The target is the GTPase Era from Alphaproteobacteria.

Target sequence: MTVSEPTRCAFVAVLGAPNAGKSTLVNAFVGTKVSIVSPKVQTTRTRVRGVAMSGNAQIVFIDTPGIFRTAKRRLERAMVAAAWGGAADADRLMLTIDAARGIDDDTRVIIDTLKSASSTGVILVLNKIDLVERSKLLALTESLFNEGIFERVFMISAKSGDGIDDLLACLVESAPEGPWMFPEDEVSDVPQRLLAAELTREKVFLNLHEELPYSITVETERWDERPDGSVRIDQTIYVMRDSQRMIVLGKGGSKIRSIGASARKELESLLERRIHLFLHVTVREQWAEDPSRYNAWGLDYNV

Starting binder: DDEEFAKEIHDQIYRMFKEGISEEDAEKLIEKLEELIERFSKSGNKYMVRILKYFLGFLYIRLRRIRFFSRIR

This is the structural model for those sequences.
């Protein structure tokens, strides 16, 4: 099936000090979906933080690891590259700043690095503006624009959600023509399947955390939407040993029924749909050694 | 040691989830865990990276739920 309208795709590097709210910002663009990345795009130098879809545009938010240690050379590669040559180079740079903290030492390092690389056209994002007086925001904005690298500023509030849509629209407007990096079927329903799996895992964690540390994963095996608007969801809870399986089941299956009821209730609330949730518990001693299970979260690991 | 550190994080997250973690606290903890993951990745400590990523999954989901409910209210 060929799409007659041209697709667009932009890679946006999300820069900022620790605790500037980078992950929070990306999650706001994705909405209720978990940020999920296909293994095909992950590289040793670039991590995808999330993918947002808007019309015919796909915005891929990336992390540029190591910027603080050898930032000039790595940032120069990100700034110079305009083509997709096998390494994910950014089309736009976005610097996120906690407006209450202002220009801290980490932020100064990032700004100085960008200036040394002769960067221009950087998008400035002032986060947490609800905590800062207007006069201080104006002064901070003026100071930052005098650095000479910023094209536009967006002021956002996590409390109200203000500014998020405008920022996304800006990124979409400037997105170059090109194929989507992630096919629609990998993006459209995968976050909900992972959201459901993680909600169930949380219920296991809250009920059994002292007995099963770091040893539980959940997979959504089936996601069937019914004509009446309800959804059938089948999930497997993986444990490493049979003794753990017995703990999850509980006496007469009481614990797994409680976990399932709690997970179903929350899923129905979050998705605003009737949910038919079916849980199974299976022993798989090698789940921690199967990297494909972590790739859907955008996580790399090497056992 | 690493096992002791992982247990401290595990217990802290449990307490915060039981008491009701705020959006701001979840954001701060996510950023802190991402920083720690990067440091342990550089040192080749795959055990800690896996454990920290395990915890990060809980926080992403909780933060999305907090935001979802605040928007529909």
């Amino acid at each position: 099936m060929t799409v007659s309208e041209p697709t667009r795709c932009a890679f946006v590097a999300v820069l900022g000090a620790p605790n500037a709210g980078k992950s929070t910002l990306v999650n706001a663009f994705v909405g209720t979906k978990v940020s999920i990345v296909s293994p095909k795009v992950q590289t040793t130098r670039t991590r995808v933080r999330g993918v947002a879809m808007s019309g015919n545009a796909q915005i891929v938010f990336i992390d540029t690891p190591g910027i603080f240690r050898t930032a000039k050379r790595r940032l120069e590669r990100a700034m110079v590259a305009a083509a997709w040559g096998g390494a994910a180079d950014a089309d736009r740079l976005m610097l996120t700043i906690d407006a209450a903290r202002g220009i801290d030492d980490d932020t100064r390092v990032i700004i100085d690095t960008l200036k040394s690389a002769s960067s221009t056209g950087v998008i400035l994002v002032l986060n947490k503006i609800d905590l800062v007086e207007r006069s201080k925001l104006l002064a901070l904005t003026e100071s930052l624009f005098n650095e000479g690298i910023f094209e536009r500023v967006f002021m956002i509030s996590a409390k109200s959600g203000d500014g998020i849509d405008d920022l996304l629209a800006c990124l979409v407007e400037s997105a170059p023509e090109g194929p989507w990096m992630f096919p629609e079927d990998e993006v459209s329903d995968v976050p909900q399947r992972l959201l459901a799996a993680e909600l169930t895992r949380e219920k296991v964690f809250l009920n059994l955390h002292e007995e099963l540390p770091y040893s539980i994963t959940v997979e959504t095996e089936r996601w069937d939407e019914r004509p009446d608007g309800s959804v059938r969801i089948d999930q497997t809870i993986y444990v490493m040993r049979d003794s753990q399986r017995m703990i999850v089941l509980g006496k007469g299956g009481s614990k797994i029924r409680s976990i399932g009821a709690s997970a179903r209730k929350e899923l129905e609330s979050l998705l605003e749909r009737r949910i038919h949730l079916f849980l199974h518990v299976t022993v798989r001693e090698q789940w921690a050694e199967d990297p494909s299970r972590y790739n859907a979260w955008g996580l790399d690991y090497n056992v | 040691d690493d096992e002791e550190f992982a247990k401290e994080i595990h217990d802290q997250i449990y307490r915060m989830f039981k008491e009701g973690i705020s959006e701001e606290d979840a954001e701060k903890l996510i950023e802190k865990l991402e920083e720690l993951i990067e440091r342990f990745s550089k040192s080749g400590n795959k055990y800690m990276v896996r454990i920290l990523k395990y915890f990060l999954g809980f926080l992403y989901i909780r933060l999305r739920r907090i935001r979802f409910f605040s928007r529909i209210r």

All structures described here, and every gain or loss in binding, are computational estimates rather than measurements.

## Step 1: E34Q and R65Q

The binder bearing E34Q and R65Q was predicted to underperform the parent, here the starting design. The substitutions removed a negative charge from the binder's helix 2 and a positive one from helix 3. Neither binder could be placed reliably on the target, so contacts offered no explanation. Both substitutions were dropped.

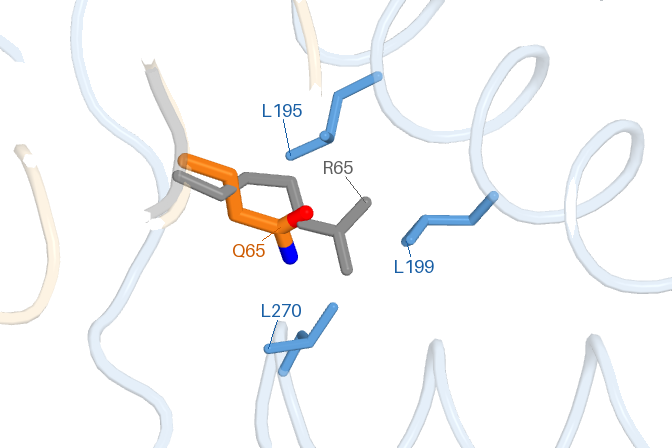
R65Q near target Leu195, Leu199 and Leu270, with the parent laid onto the new pose; in close-ups, the old side chain is gray, the new one orange and target residues blue. These views use one predicted model apiece and draw its polar contacts as dashes; the text counts only contacts that most of the models share.

## Step 2: R65Q

Predicted binding by the R65Q variant trailed that of the parent. Exchanging arginine for a neutral amide was thus unfavorable even without E34Q. The binding mode remained uncertain, and Arg65 stayed.

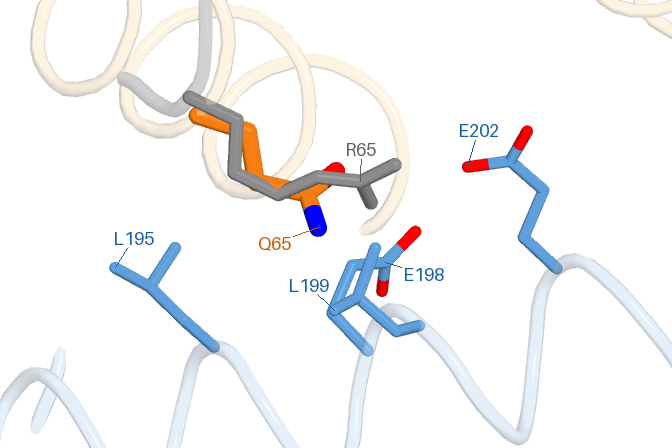
R65Q with target Leu195, Glu198, Leu199 and Glu202, the parent laid onto the new pose.

## Step 3: R65K

The calculations indicated that R65K disfavored complex formation. Lysine preserved the positive charge, so charge alone did not seem to account for arginine's advantage over glutamine. There was still no dependable interface to inspect, and the parent was retained.

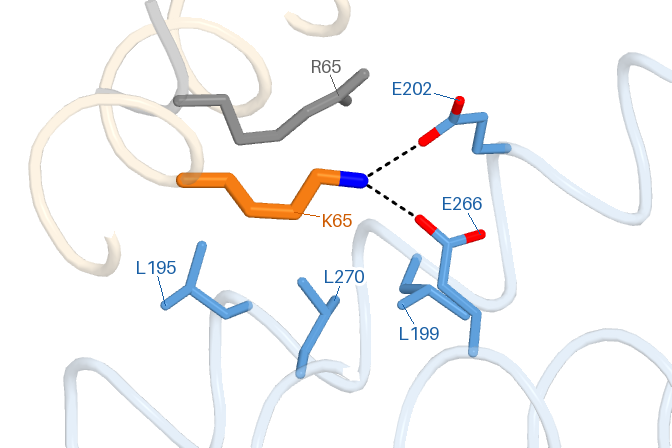
R65K with target Leu195, Leu199, Glu202, Glu266 and Leu270.

## Step 4: I51M

With I51M in helix 3, the binder was expected to be a looser partner for the target. A branched hydrophobic side chain became a more flexible one, but without a settled pose the cause was unclear. Ile51 stayed.

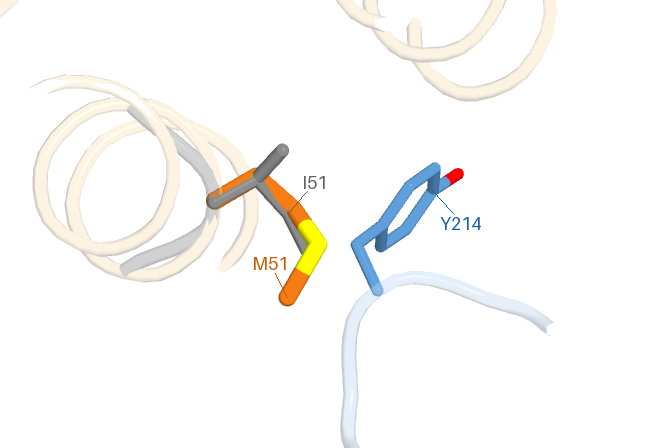
I51M beside target Tyr214, the parent laid onto the new pose.

## Step 5: K7E

The model estimated that K7E diminished binding. This charge reversal in helix 1 left the binder's placement unresolved, so no particular contact could be blamed. The starting design remained the parent.

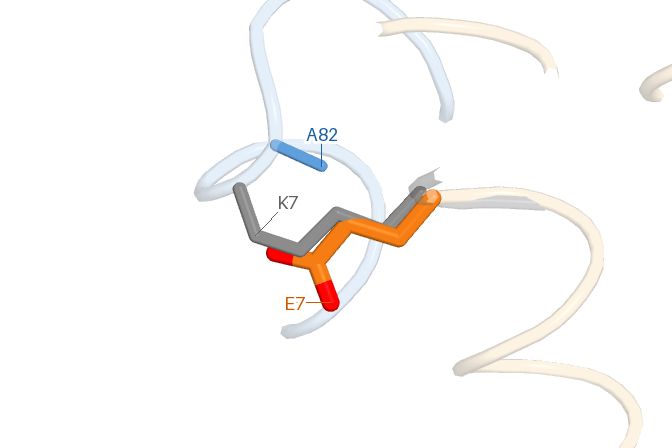
K7E near target Ala82, the parent laid onto the new pose.

## Step 6: F17L

The binder bearing F17L was predicted to outperform the parent. It also adopted a credible pose, in which Leu17 on helix 1 rested against the target's Phe205. Leucine kept the position hydrophobic with less bulk, which may have let the helix settle against that ring. This variant became the parent.

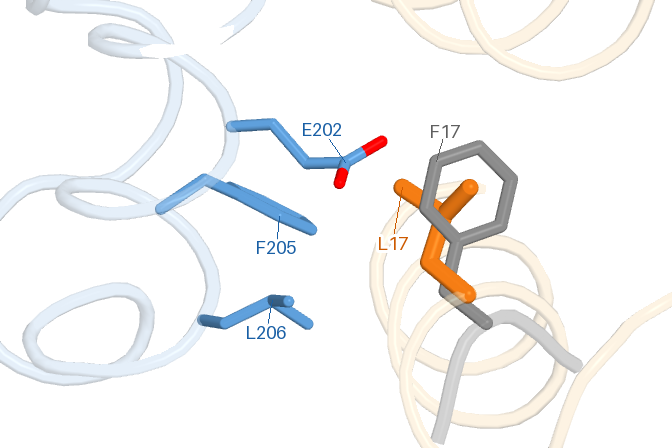
F17L with target Glu202, Phe205 and Leu206, the parent laid onto the new pose.

## Step 7: H10Y

Computed binding by the H10Y variant fell short of the parent's. The binder's His10, on helix 1, had nestled against target Phe205, His209 and Tyr214 and hydrogen-bonded to the backbone of His209. With tyrosine, the pose became unreliable. The larger ring may have fitted poorly into a site suited to a compact hydrogen-bonding group, and it was not kept.

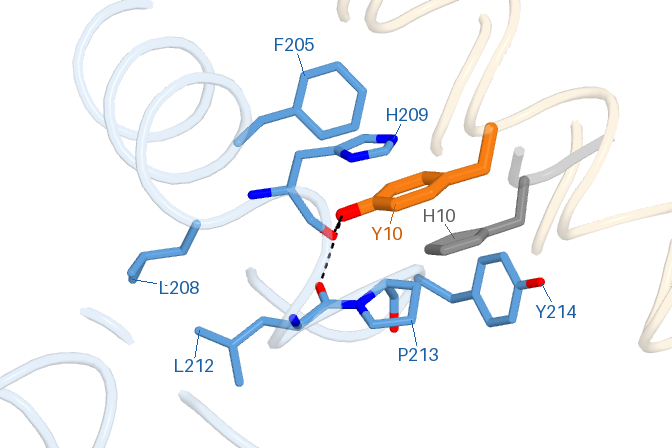
H10Y among target Phe205, Leu208, His209, Leu212, Pro213 and Tyr214.

## Step 8: F58L

According to the calculations, F58L made complex formation less favorable. Leucine at this helix 3 position touched the same target residues as phenylalanine: Arg201, Glu202 and Phe205. However, the binder shifted, separating its Arg50 from target Ala288 and its Phe69 from target Leu270. The broad aromatic ring probably seated the helix better, and Phe58 stayed.

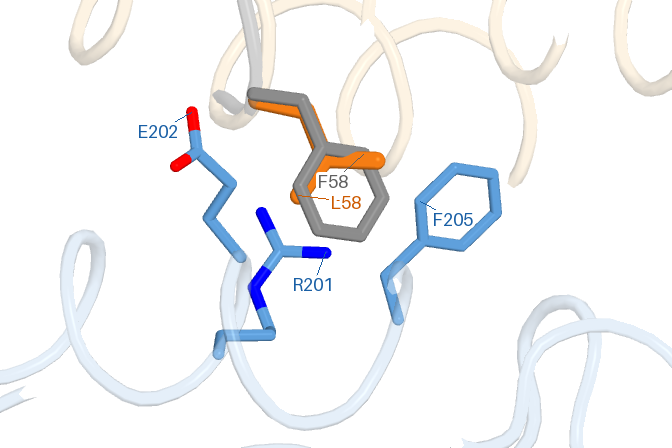
F58L with target Arg201, Glu202 and Phe205, the parent laid onto the new pose.

## Step 9: F58G and R71L

Introducing F58G and R71L was expected to give the target a far looser partner. No trustworthy pose remained. Arg71, in the binder's helix 3, had made no consistent target contact, whereas Phe58 had lain against target Arg201, Glu202 and Phe205. Glycine removes that packing and tends to destabilize helices, making it the likelier cause, although the effects were not separated. Neither substitution was kept.

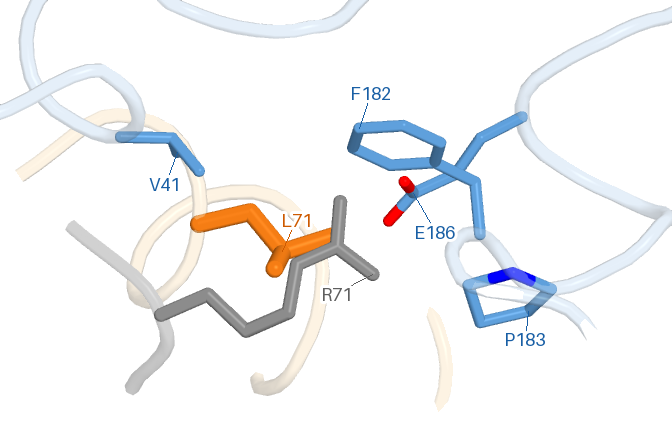
R71L near target Val41, Phe182, Pro183 and Glu186, the variant laid onto the parent's pose.

## Step 10: R64F

The model estimated that R64F boosted binding. Arg64 on helix 3 had lacked a stable partner on the target, while Phe64 reached the target's Leu195 as the binder repositioned. Burying a nonpolar ring against leucine plausibly contributed more than the unengaged charge had. R64F was carried forward.

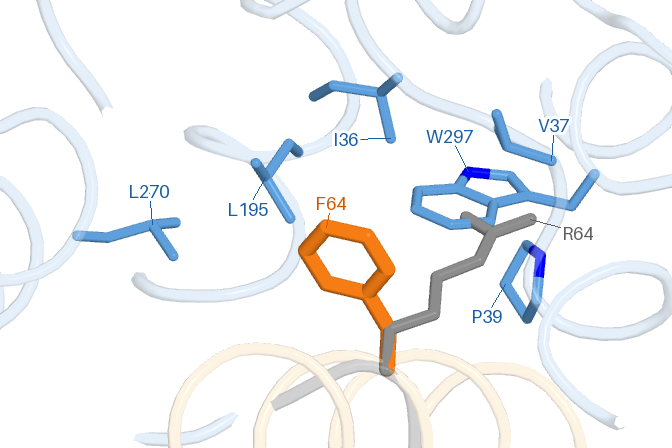
R64F with target Ile36, Val37, Pro39, Leu195, Leu270 and Trp297, the parent laid onto the new pose.

## Step 11: L17E

The binder bearing L17E was predicted to perform far below the parent. Leu17 had covered target Phe205, and with glutamate the binder no longer docked convincingly. Placing a carboxylate against a hydrophobic ring probably carried a steep cost in lost hydration. Together with step 6, this suggested that the position needed a nonpolar side chain of moderate size, so Leu17 stayed.

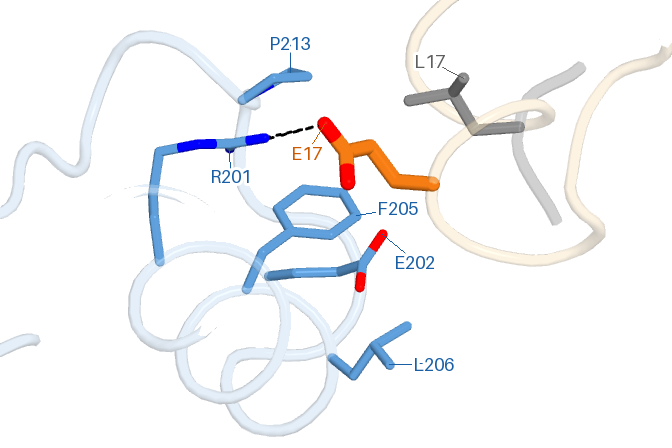
L17E with target Arg201, Glu202, Phe205, Leu206 and Pro213.

## Step 12: R65I and I72R

Predicted binding by the variant with R65I and I72R surpassed that of the parent. Arg65 had touched target Leu199 and formed salt bridges with Glu202 and Glu266, but it also sat near the like-charged Lys203. In the shifted pose, Ile65 instead met target Leu195 and Leu270. The binder's Arg62 gained a salt bridge to Glu266, along with its own proximity to Lys203. Position 72, in the binder's terminal loop, only grazed the target, at Glu272 before and Asn27 afterward.

Helix 1 adjusted too. The binder's Ala6 and Lys7 lost their backbone hydrogen bonds to target Tyr214, and His10 traded its bond to the His209 backbone for another with the same residue.

Isoleucine may have offered nonpolar packing that glutamine and lysine could not, but those were tried in an earlier parent, and R65I was never tested alone. Both substitutions were carried forward.

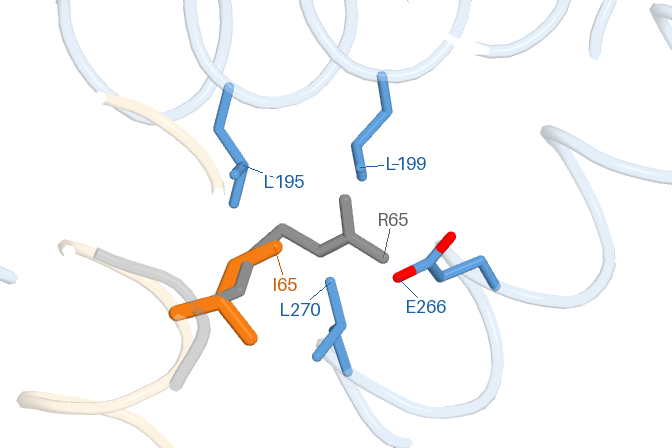
R65I with target Leu195, Leu199, Glu266 and Leu270, the parent laid onto the new pose.

## Step 13: Y54M

The calculations indicated that Y54M strongly disfavored complex formation. Tyr54 on helix 3 had spanned target Tyr214, Ser215 and Ile216 and made a hydrogen bond involving backbone with Arg201. Methionine retained only the Tyr214 contact. The binder moved, and its His10 lost the hydrogen bond to target His209. Tyrosine apparently served as an anchor that a flexible side chain without ring or hydroxyl could not replace, so it stayed.

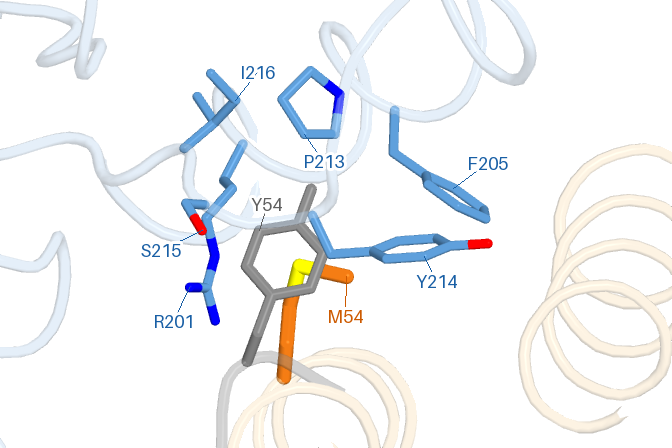
Y54M with target Arg201, Phe205, Pro213, Tyr214, Ser215 and Ile216.

## Step 14: R50G and Y60K

With R50G and Y60K, both in helix 3, the binder was expected to be a tighter partner. Arg50 had only brushed target Ala288 and Val303, and Gly50 was similarly marginal at Tyr294. Tyr60 had contacted target Pro39, Trp297 and Leu299, of which Lys60 kept just Trp297. The pose shifted, and the binder's Ile13 left target Phe205. These contacts did not explain the gain, and neither substitution could be credited individually. The pair entered the parent.

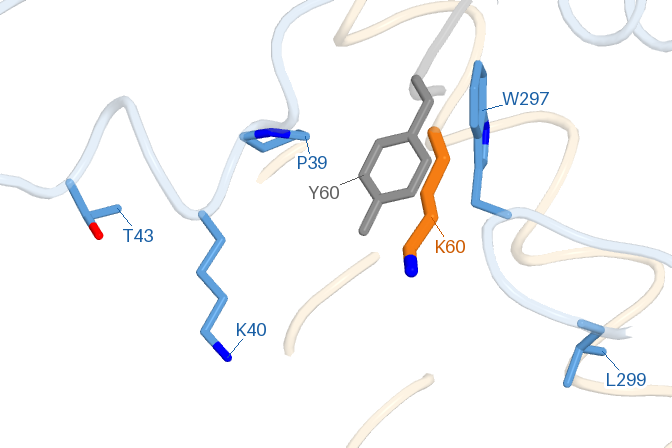
Y60K with target Pro39, Lys40, Thr43, Trp297 and Leu299.

## Step 15: H10D

The model estimated that H10D strengthened binding. Asp10 preserved histidine's contacts with target Phe205, His209 and Tyr214, including a hydrogen bond to His209, and added a hydrogen bond to Tyr214. Elsewhere, the binder's Ile13 returned to target Phe205 and its Leu56 reached Leu299, although Phe64 lost touch with Leu195. A short hydrogen-bond acceptor seemed to suit this site, consistent with bulky tyrosine faring poorly in step 7. H10D was kept.

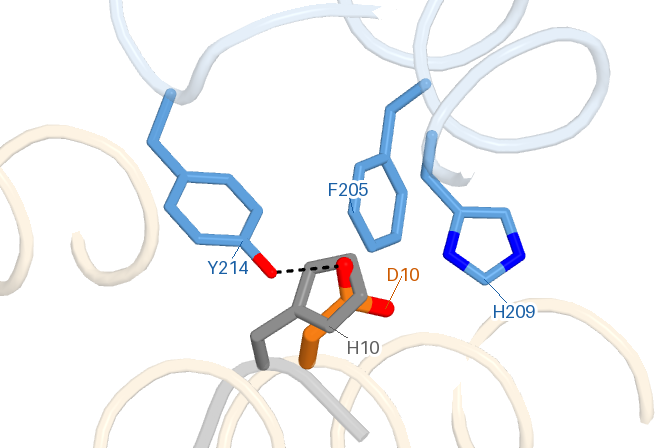
H10D with target Phe205, His209 and Tyr214.

## The resulting design

The best design combined H10D, F17L, R50G, Y60K, R64F, R65I and I72R. It was predicted to bind far better than the starting binder, with a confidently modelled interface.

Final sequence: DDEEFAKEIDDQIYRMLKEGISEEDAEKLIEKLEELIERFSKSGNKYMVGILKYFLGFLKIRLFIIRFFSRRR

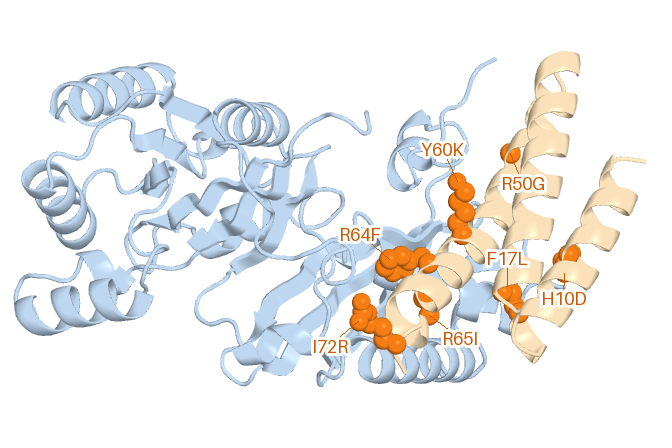
The whole final complex, with the target pale blue, the binder pale orange and side chains that differ from the start as orange spheres.

## What the predictions favor against Era

The predictions favor a largely nonpolar surface around the target's Phe205 and Tyr214. Binder Ile13, Tyr14, Leu17, Phe55 and Phe58 surrounded Phe205, while Ala6, Ile51, Tyr54 and Phe55 lined Tyr214. The clearest preferences were for leucine at binder position 17, tyrosine at 54 and phenylalanine at 58. Position 10 did best with a small polar side chain, aspartate, bonding to target His209 and Tyr214.

Farther along helix 3, hydrophobic side chains appear favored. Binder Ile61, Ile65 and Phe69 gathered around target Leu195, with Ile65 and Phe69 also reaching Leu270. Phe64 and Phe68 lay against target Ile36 and the loop around Ser188. Between the patches, binder Arg62 paired with target Glu202 and Glu266. Of the positions in this region, only 64 had an isolated substitution supporting its final residue.

The predictions argue against glutamate or phenylalanine at binder position 17, a bulky tyrosine at 10, and giving up the aromatic rings at 54 or 58.